Q: What is the target?

A: A PBS lyase HEAT-like repeat-containing protein from Methanocella conradii, possibly just one domain of it. The site spans its N-terminal loop and the helices that follow.

Q: The binder is a nanobody, and these are the sequences, each numbered sequentially rather than by an antibody scheme.

Target: MQKDAPMEIRIMAIDALGEIGDSRAVEPLIELLKSDDYLYVRKRAAYTLYLFLKMEGLSDALRQKIMSHWRSWYLT

Starting binder: QVQLQESGGGLVQAGGSLRLSCAASGNTSLLVVMGWYRQAPGKEREFVAAISRGGRTYYADSVKGRFTISRDNAKNTVYLQMNSLKPEDTAVYYCASVLGLYWGQGTQVTVSS

Structure prediction before any mutation:
């Protein structure tokens, strides 16, 4: 029995959020980085958040929020 | 902010059909892959079906051939057509984003034998 959507579908959704580039995706992506059961999904969320850090116009508050969670993830 | 509202649940005899609807409002640009999950009493929530913005569909093995997911982009609405219902399909059905970030309140589906 499948309890969650297949990992491939979750990865596609994460990638689509990064491609759209709407900064409102930042908080949902942080939640995935913190709590998704699969390491590969968490890594994809981290990478997508990194792409947001490179965006012109990202607010300082969102930038700091990404950095606090992304750096912790990167060091583990 | 996104709001998801399910409708269409109810009581149906085994072998019957129901059509669930999920109306989305608010910041719907983030709803890139939408789906249905269900939770039966005493069980963990499980994936049922998903549909991408482009119309590609995915189904759990237990519902393939019986359930059809679709979407109407003009209405920001996702549907689940459930045919050949079995008592094992009895559950609360939730509309959600595939990433689990936004959830509706759920709609009860009860299939009697």
């Amino acid at each position: 029995m499948q309890k969650d959507a297949p990992m491939e579908i979750r990865i596609m959704a994460i990638d689509a959020l990064g491609e759209i580039g709407d900064s409102r995706a930042v908080e949902p992506l942080i939640e995935l980085l913190k709590s998704d059961d699969y390491l590969y999904v968490r890594k994809r969320a981290a990478y997508t958040l990194y792409l947001f850090l490179k965006m012109e116009g990202l607010s300082d508050a969102l930038r700091q929020k990404i950095m606090s969670h992304w750096r912790s993830w990167y060091l583990t | 902010q996104v709001q998801l509202q399910e409708s269409g649940g109810g009581l149906v005899q085994a072998g019957g059909s129901l059509r669930l609807s999920c109306a989305a409002s608010g910041n719907t640009s983030l709803l890139v892959v939408m789906g249905w999950y269900r939770q039966a009493p005493g069980k963990e929530r499980e994936f049922v079906a998903a549909i991408s913005r482009g119309g590609r569909t995915y189904y759990a093995d237990s519902v393939k051939g019986r359930f059809t997911i679709s979407r109407d982009n003009a209405k920001n609405t996702v549907y689940l057509q459930m045919n050949s219902l079995k008592p094992e399909d009895t559950a609360v059905y939730y509309c959600a984003s595939v990433l689990g970030l936004y959830w509706g309140q759920g709609t009860q589906v009860t299939v009697s034998s």

How are mutants judged?

A: Each is compared with the incumbent, the best design so far. All structures and binding changes are computer predictions, not laboratory measurements.

Q: The first mutant carries S29Q and V33P in CDR1. Ser29 hydrogen-bonds to the target's Asp22, and Val33 rests on its Ala13. What happens?

A: Predicted binding is essentially unchanged, so the starting design stays. Gln29 only grazes target Ile20, while Pro33 touches Ile9 as well as Ala13. The binder's Asn27 loses its hold on target Arg24, and gains and losses may cancel.

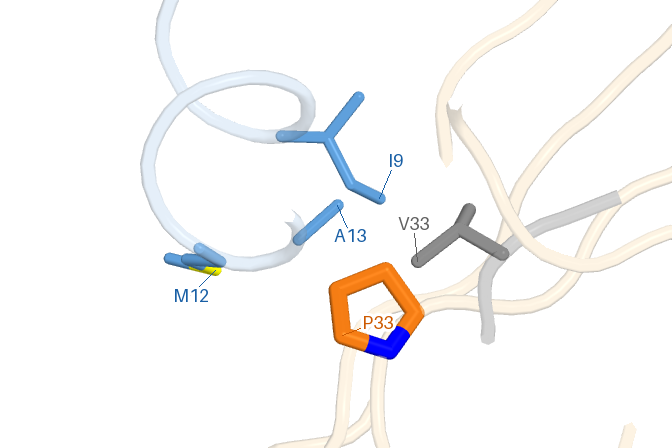
V33P beside target Ile9, Met12 and Ala13, with the old side chain gray, the new one orange and target residues blue. Only one of the repeated predictions is pictured each time, with dashes for its possible hydrogen bonds; the text counts only contacts that most of the models share.

Q: What about L30I with G100M? Leu30 lies against target Leu17, Asp22, Arg24 and Ala25, while Gly100 in CDR3 has no stable contact.

A: This mutant ranks better and becomes the incumbent. Ile30 keeps those neighbors except Ala25, and Met100 reaches across target Leu17, Arg24, Ala25 and Pro28. A flexible, nonpolar chain plausibly covers surface that glycine leaves bare, though the two substitutions are not separated.

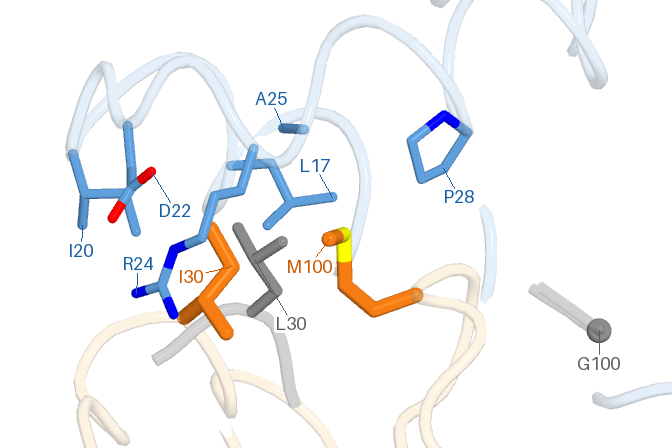
L30I and G100M with target Leu17, Asp22, Arg24, Ala25 and Pro28.

Q: Now S29Y and I30D. Ser29 only brushes target Ile20, Asp22 and Arg24; Ile30 sits against Leu17, Asp22 and Arg24.

A: Predicted binding is sharply reduced, and no reliable pose emerges. Aspartate would put a negative charge beside the target's nonpolar Leu17 and acidic Asp22, a likely penalty, although the bulky tyrosine could contribute.

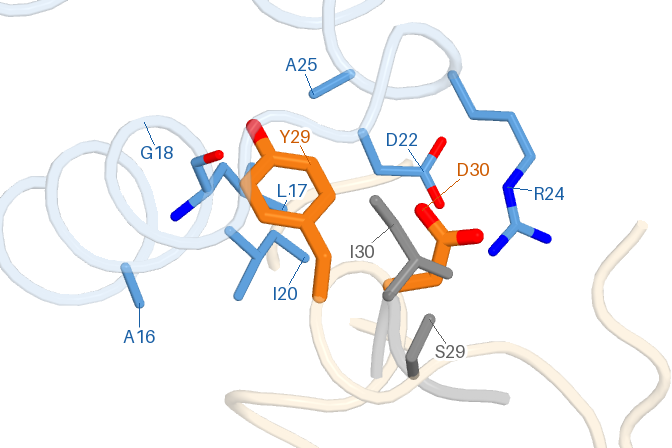
S29Y and I30D overlaid on the incumbent's pose, near target Leu17, Ile20, Asp22 and Arg24.

Q: And L99F with Y102W in CDR3? Leu99 nestles among target Arg10, Ala13, Ile14 and Leu32, whereas Tyr102 hardly reaches Arg24.

A: The pair underperforms badly in silico, with no trustworthy placement of the binder. Phenylalanine's rigid ring may not fit where leucine does, but tryptophan's role cannot be excluded.

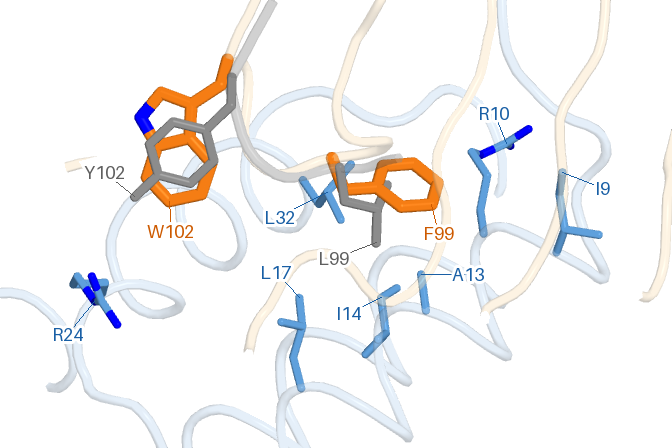
L99F and Y102W with target Arg10, Ala13, Ile14, Arg24 and Leu32.

Q: S52N is a single substitution in CDR2, where Ser52 touches target Met12. How does it fare?

A: It ranks about level, and the incumbent stays. Asn52 also touches Met12, suggesting that either small polar residue serves. In the framework, Glu44 loses its salt bridge to target Lys3 and Glu46 its contact with Met1, at no evident cost.

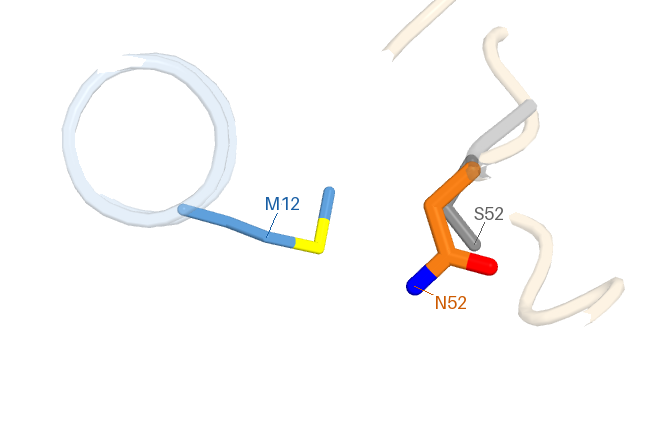
S52N next to target Met12.

Q: What of Y58S and L99I? Tyr58 in CDR2 leans on target Ile9 and Met12, and Leu99 still meets Arg10, Ala13, Ile14 and Leu32.

A: Together they are expected to enhance affinity, and both are kept. Ser58 contacts target Pro6 and Ile9, and Ile99 trades Ala13 for Leu17. The binder's Val32 now touches Ala13, and its Arg56 touches Met12. Removing the ring and shifting the side-chain branch may let the loops settle more snugly, but neither can be credited alone.

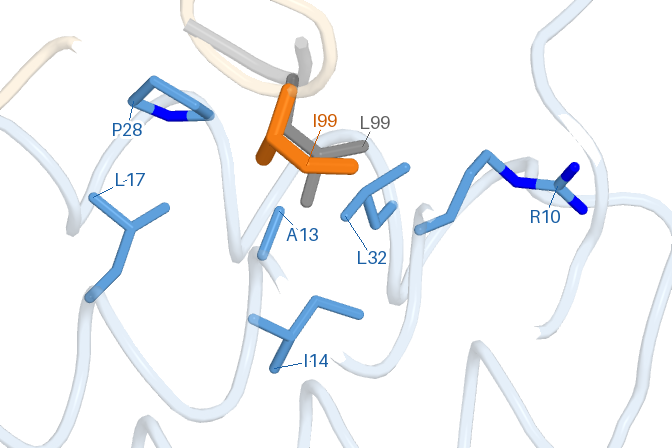
L99I among target Arg10, Ala13, Ile14, Leu17 and Leu32.

Q: Consider I30M and V33L. Ile30 contacts target Leu17, Asp22 and Arg24, and Val33 contacts Ala13.

A: This mutant ranks far worse and yields no dependable pose. Both replacements are nonpolar but reach farther than the residues they replace, so shape may matter here as much as hydrophobicity.

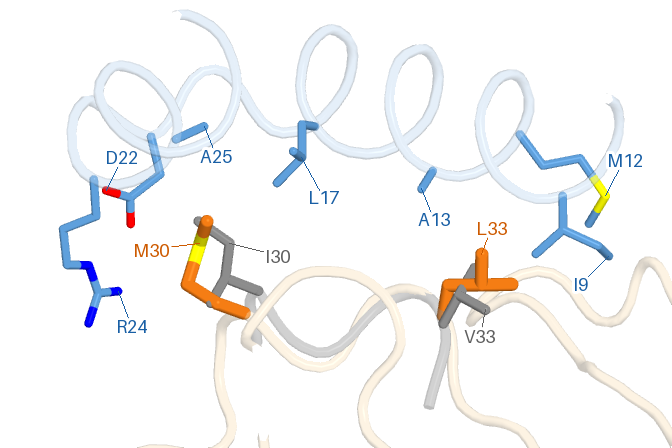
I30M and V33L near target Ala13, Leu17, Asp22 and Arg24.

Q: How do S29W and I99V compare? Ser29 still skims target Ile20, Asp22 and Arg24, while Ile99 fits against Arg10, Ile14, Leu17 and Leu32.

A: They are expected to reduce affinity greatly, and the complex cannot be modelled with confidence. Valine might underfill the hydrophobic patch, tryptophan might crowd CDR1, or both.

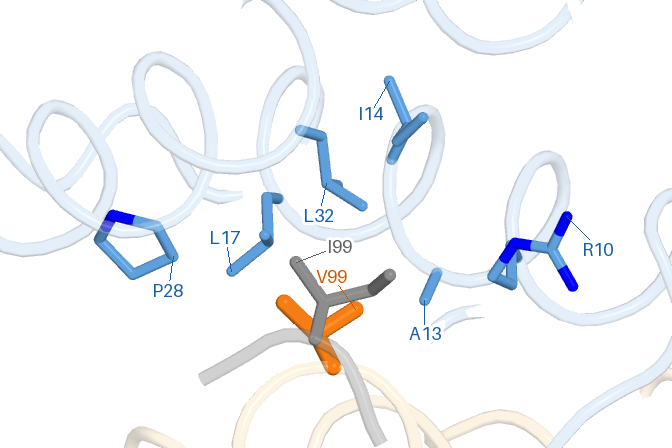
I99V with target Arg10, Ile14, Leu17 and Leu32.

Q: Take I30K with M100Y. Both old residues touch target Leu17 and Arg24; Ile30 also meets Asp22, and Met100 meets Ala25 and Pro28.

A: Predicted binding falls steeply, leaving no credible pose. Lysine could in principle pair with Asp22, but it would also bring positive charge near Arg24. Tyrosine may be too broad and stiff for methionine's place.

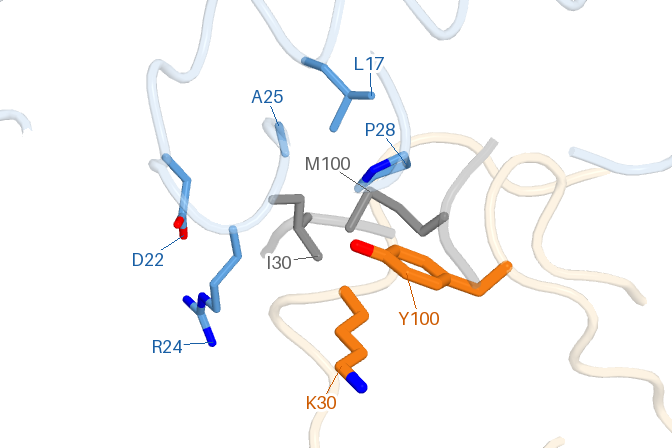
I30K and M100Y beside target Leu17, Asp22, Arg24, Ala25 and Pro28.

Q: What does R56I do alone? Arg56, in CDR2, rests against target Met12.

A: It outperforms the incumbent in silico and replaces it. Ile56 touches the same Met12, so the list of contacts does not explain the gain. A compact hydrocarbon is probably a better partner for methionine than a long, charged chain.

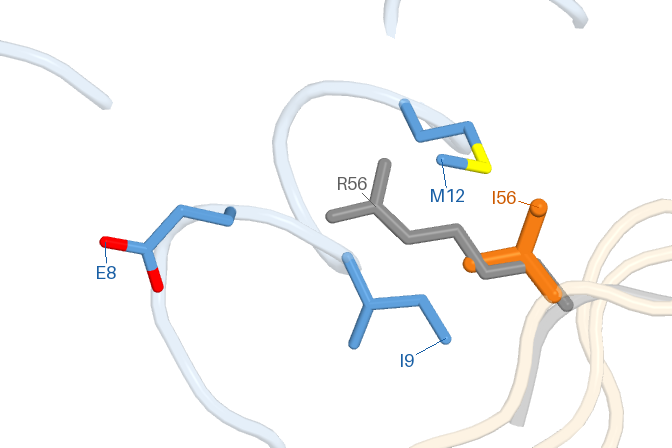
R56I near target Glu8, Ile9 and Met12.

Q: Then N27Y and I30R, both in CDR1. Asn27 lies against target Arg24 and hydrogen-bonds to it, partly through the backbone; Ile30 touches Leu17, Asp22 and Arg24.

A: The mutant ranks much worse. Tyr27 scarcely reaches Arg24, and the hydrogen bonds are gone. Arg30 forms a salt bridge with Asp22 but sits near the like-charged Arg24 and gives up Leu17. The binder's Met100 also slips off Pro28. One ion pair apparently cannot repay all this.

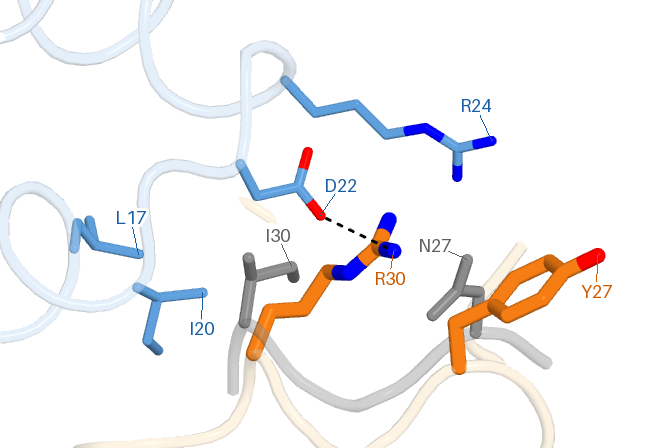
N27Y and I30R with target Leu17, Asp22 and Arg24.

Q: What about N27G with L101G? Asn27 has those same bonds to target Arg24, and Leu101 in CDR3 touches Pro28.

A: Predicted binding is improved, and both glycines carry forward. Gly27 retains the backbone hydrogen bond to Arg24, while Gly101 has no lasting contact. Lost contacts do not account for an improvement; perhaps glycine lets one or both loops adopt a more comfortable shape.

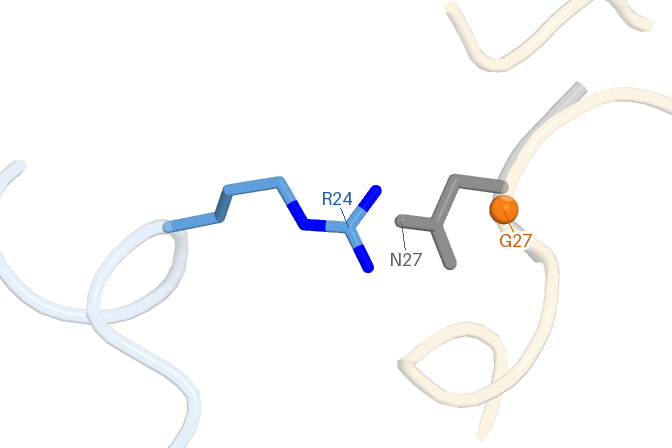
N27G beside target Arg24.

Q: Next come I30E and I51W. Ile30 now touches target Leu17 and Asp22, and Ile51 in CDR2 just grazes Ile9.

A: They rank far below the incumbent. Glu30 forms a salt bridge with Arg24 but lies close to Asp22 and loses Leu17. Trp51 finds no stable partner, and the backbone bond from the binder's Gly27 disappears. This mirrors Arg30: either charge seems to meet both an attractive and a repulsive neighbor.

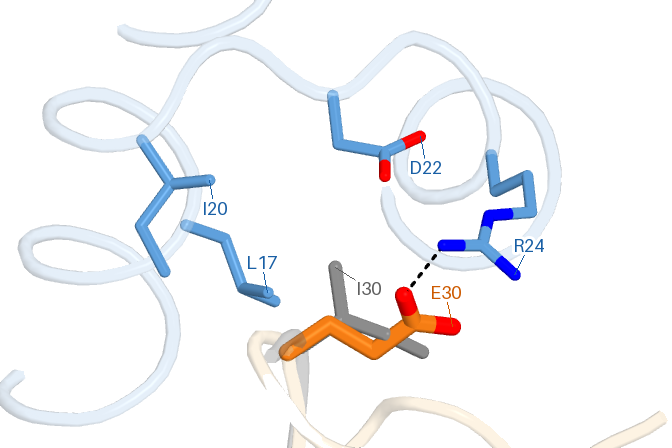
I30E with target Leu17, Asp22 and Arg24.

Q: I99L and M100G restore two starting residues. Ile99 currently contacts target Arg10, Ala13, Ile14 and Leu32, and Met100 covers Leu17, Arg24, Ala25 and Pro28. What is the result?

A: The mutant underperforms in silico, so the incumbent holds. Leu99 still packs broadly, on target Ala13, Ile14, Leu17 and Leu32, but Gly100 merely brushes Pro28. Losing methionine's coverage is the likelier cause, though it is not isolated.

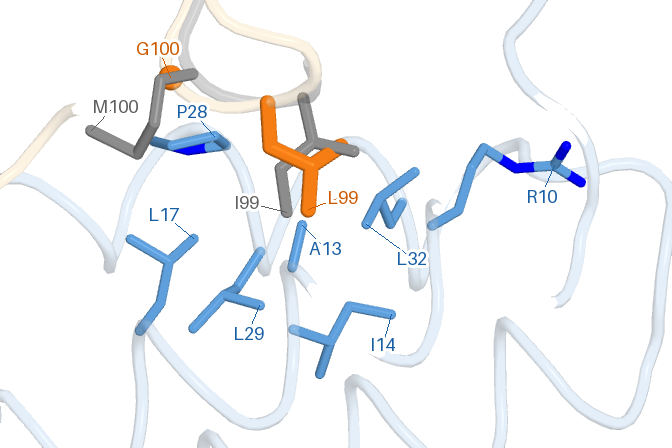
I99L and M100G among target Ala13, Ile14, Leu17, Pro28 and Leu32.

Q: And G27Q with M100Y? Gly27 makes its backbone bond to target Arg24, and Met100 spans the same patch from Leu17 to Pro28.

A: Expected affinity drops heavily, with no convincing pose. Tyr100 has now fared this way alongside two different substitutions, which points toward a poor fit for the ring without clearing Gln27.

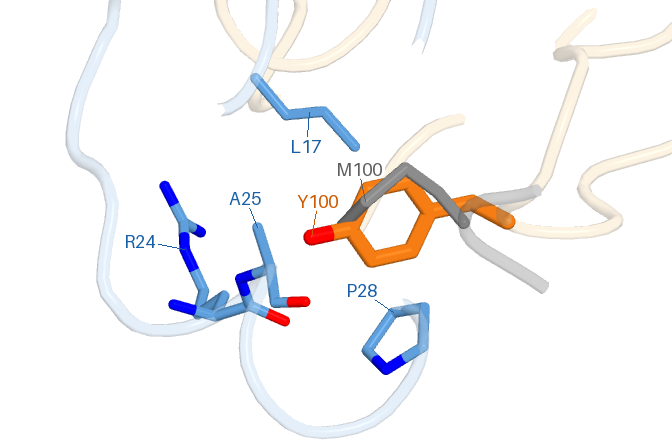
M100Y with target Leu17, Arg24, Ala25 and Pro28.

Q: How about V33Y and M100T? Val33 touches target Ile9 and Ala13, and Met100 again touches Leu17, Arg24, Ala25 and Pro28.

A: Predicted binding is greatly reduced. Tyr33 adds target Met12, but the shorter Thr100 keeps only Leu17 and Pro28. The binder's Ile30 shifts off Leu17 and Asp22 onto Ala25, suggesting that the tyrosine, the threonine or both disturb how the loops sit.

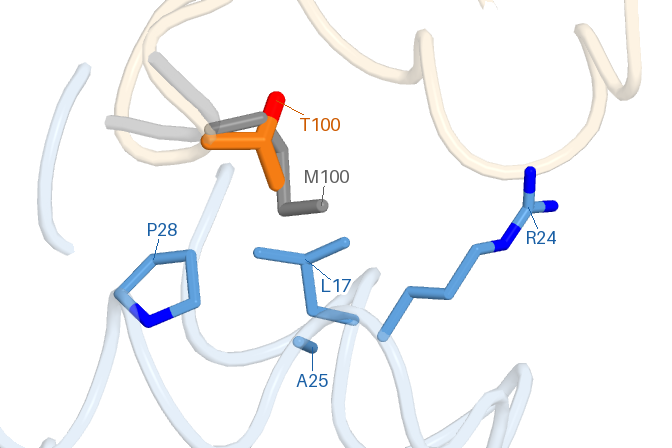
M100T beside target Leu17, Arg24, Ala25 and Pro28.

Q: Which design is best overall?

A: The one carrying N27G, L30I, R56I, Y58S, L99I, G100M and L101G. It ranks far better than the start, and its predicted interface is confident.

Final binder: QVQLQESGGGLVQAGGSLRLSCAASGGTSILVVMGWYRQAPGKEREFVAAISRGGITSYADSVKGRFTISRDNAKNTVYLQMNSLKPEDTAVYYCASVIMGYWGQGTQVTVSS

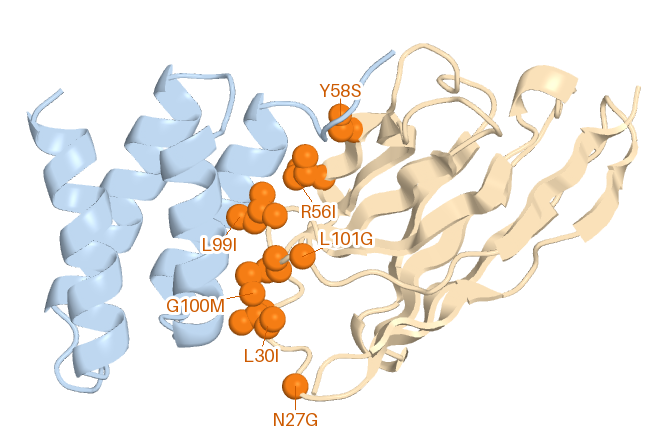
The whole final complex, with the target pale blue, the binder pale orange and side chains that differ from the start as orange spheres.

Q: So what does this target want from a binder?

A: The predictions favor well-fitted, nonpolar, non-aromatic side chains against its helices. In CDR3, that means isoleucine at 99 against target Arg10, Ala13, Ile14 and Leu32, and methionine at 100 across Leu17, Arg24, Ala25 and Pro28. In CDR1, it means isoleucine at 30 against Leu17, with compact valines at 32 and 33 around Ala13. In CDR2, isoleucine at 56 suits Met12, the only gain traced to a single substitution.

Small residues serve at binder positions 27, 58 and 101, with Gly27 bonding to target Arg24 through its backbone. The binder's Phe47 and Val98, never varied, hold the target's N-terminal loop.

The predictions disfavor either charge at binder position 30, where target Asp22 and Arg24 flank the side chain, as well as shortening 99 or 100. New aromatic rings at 27, 29, 33, 99 or 100 also look risky. These warnings all come from paired substitutions, so the blame on any one position remains an inference.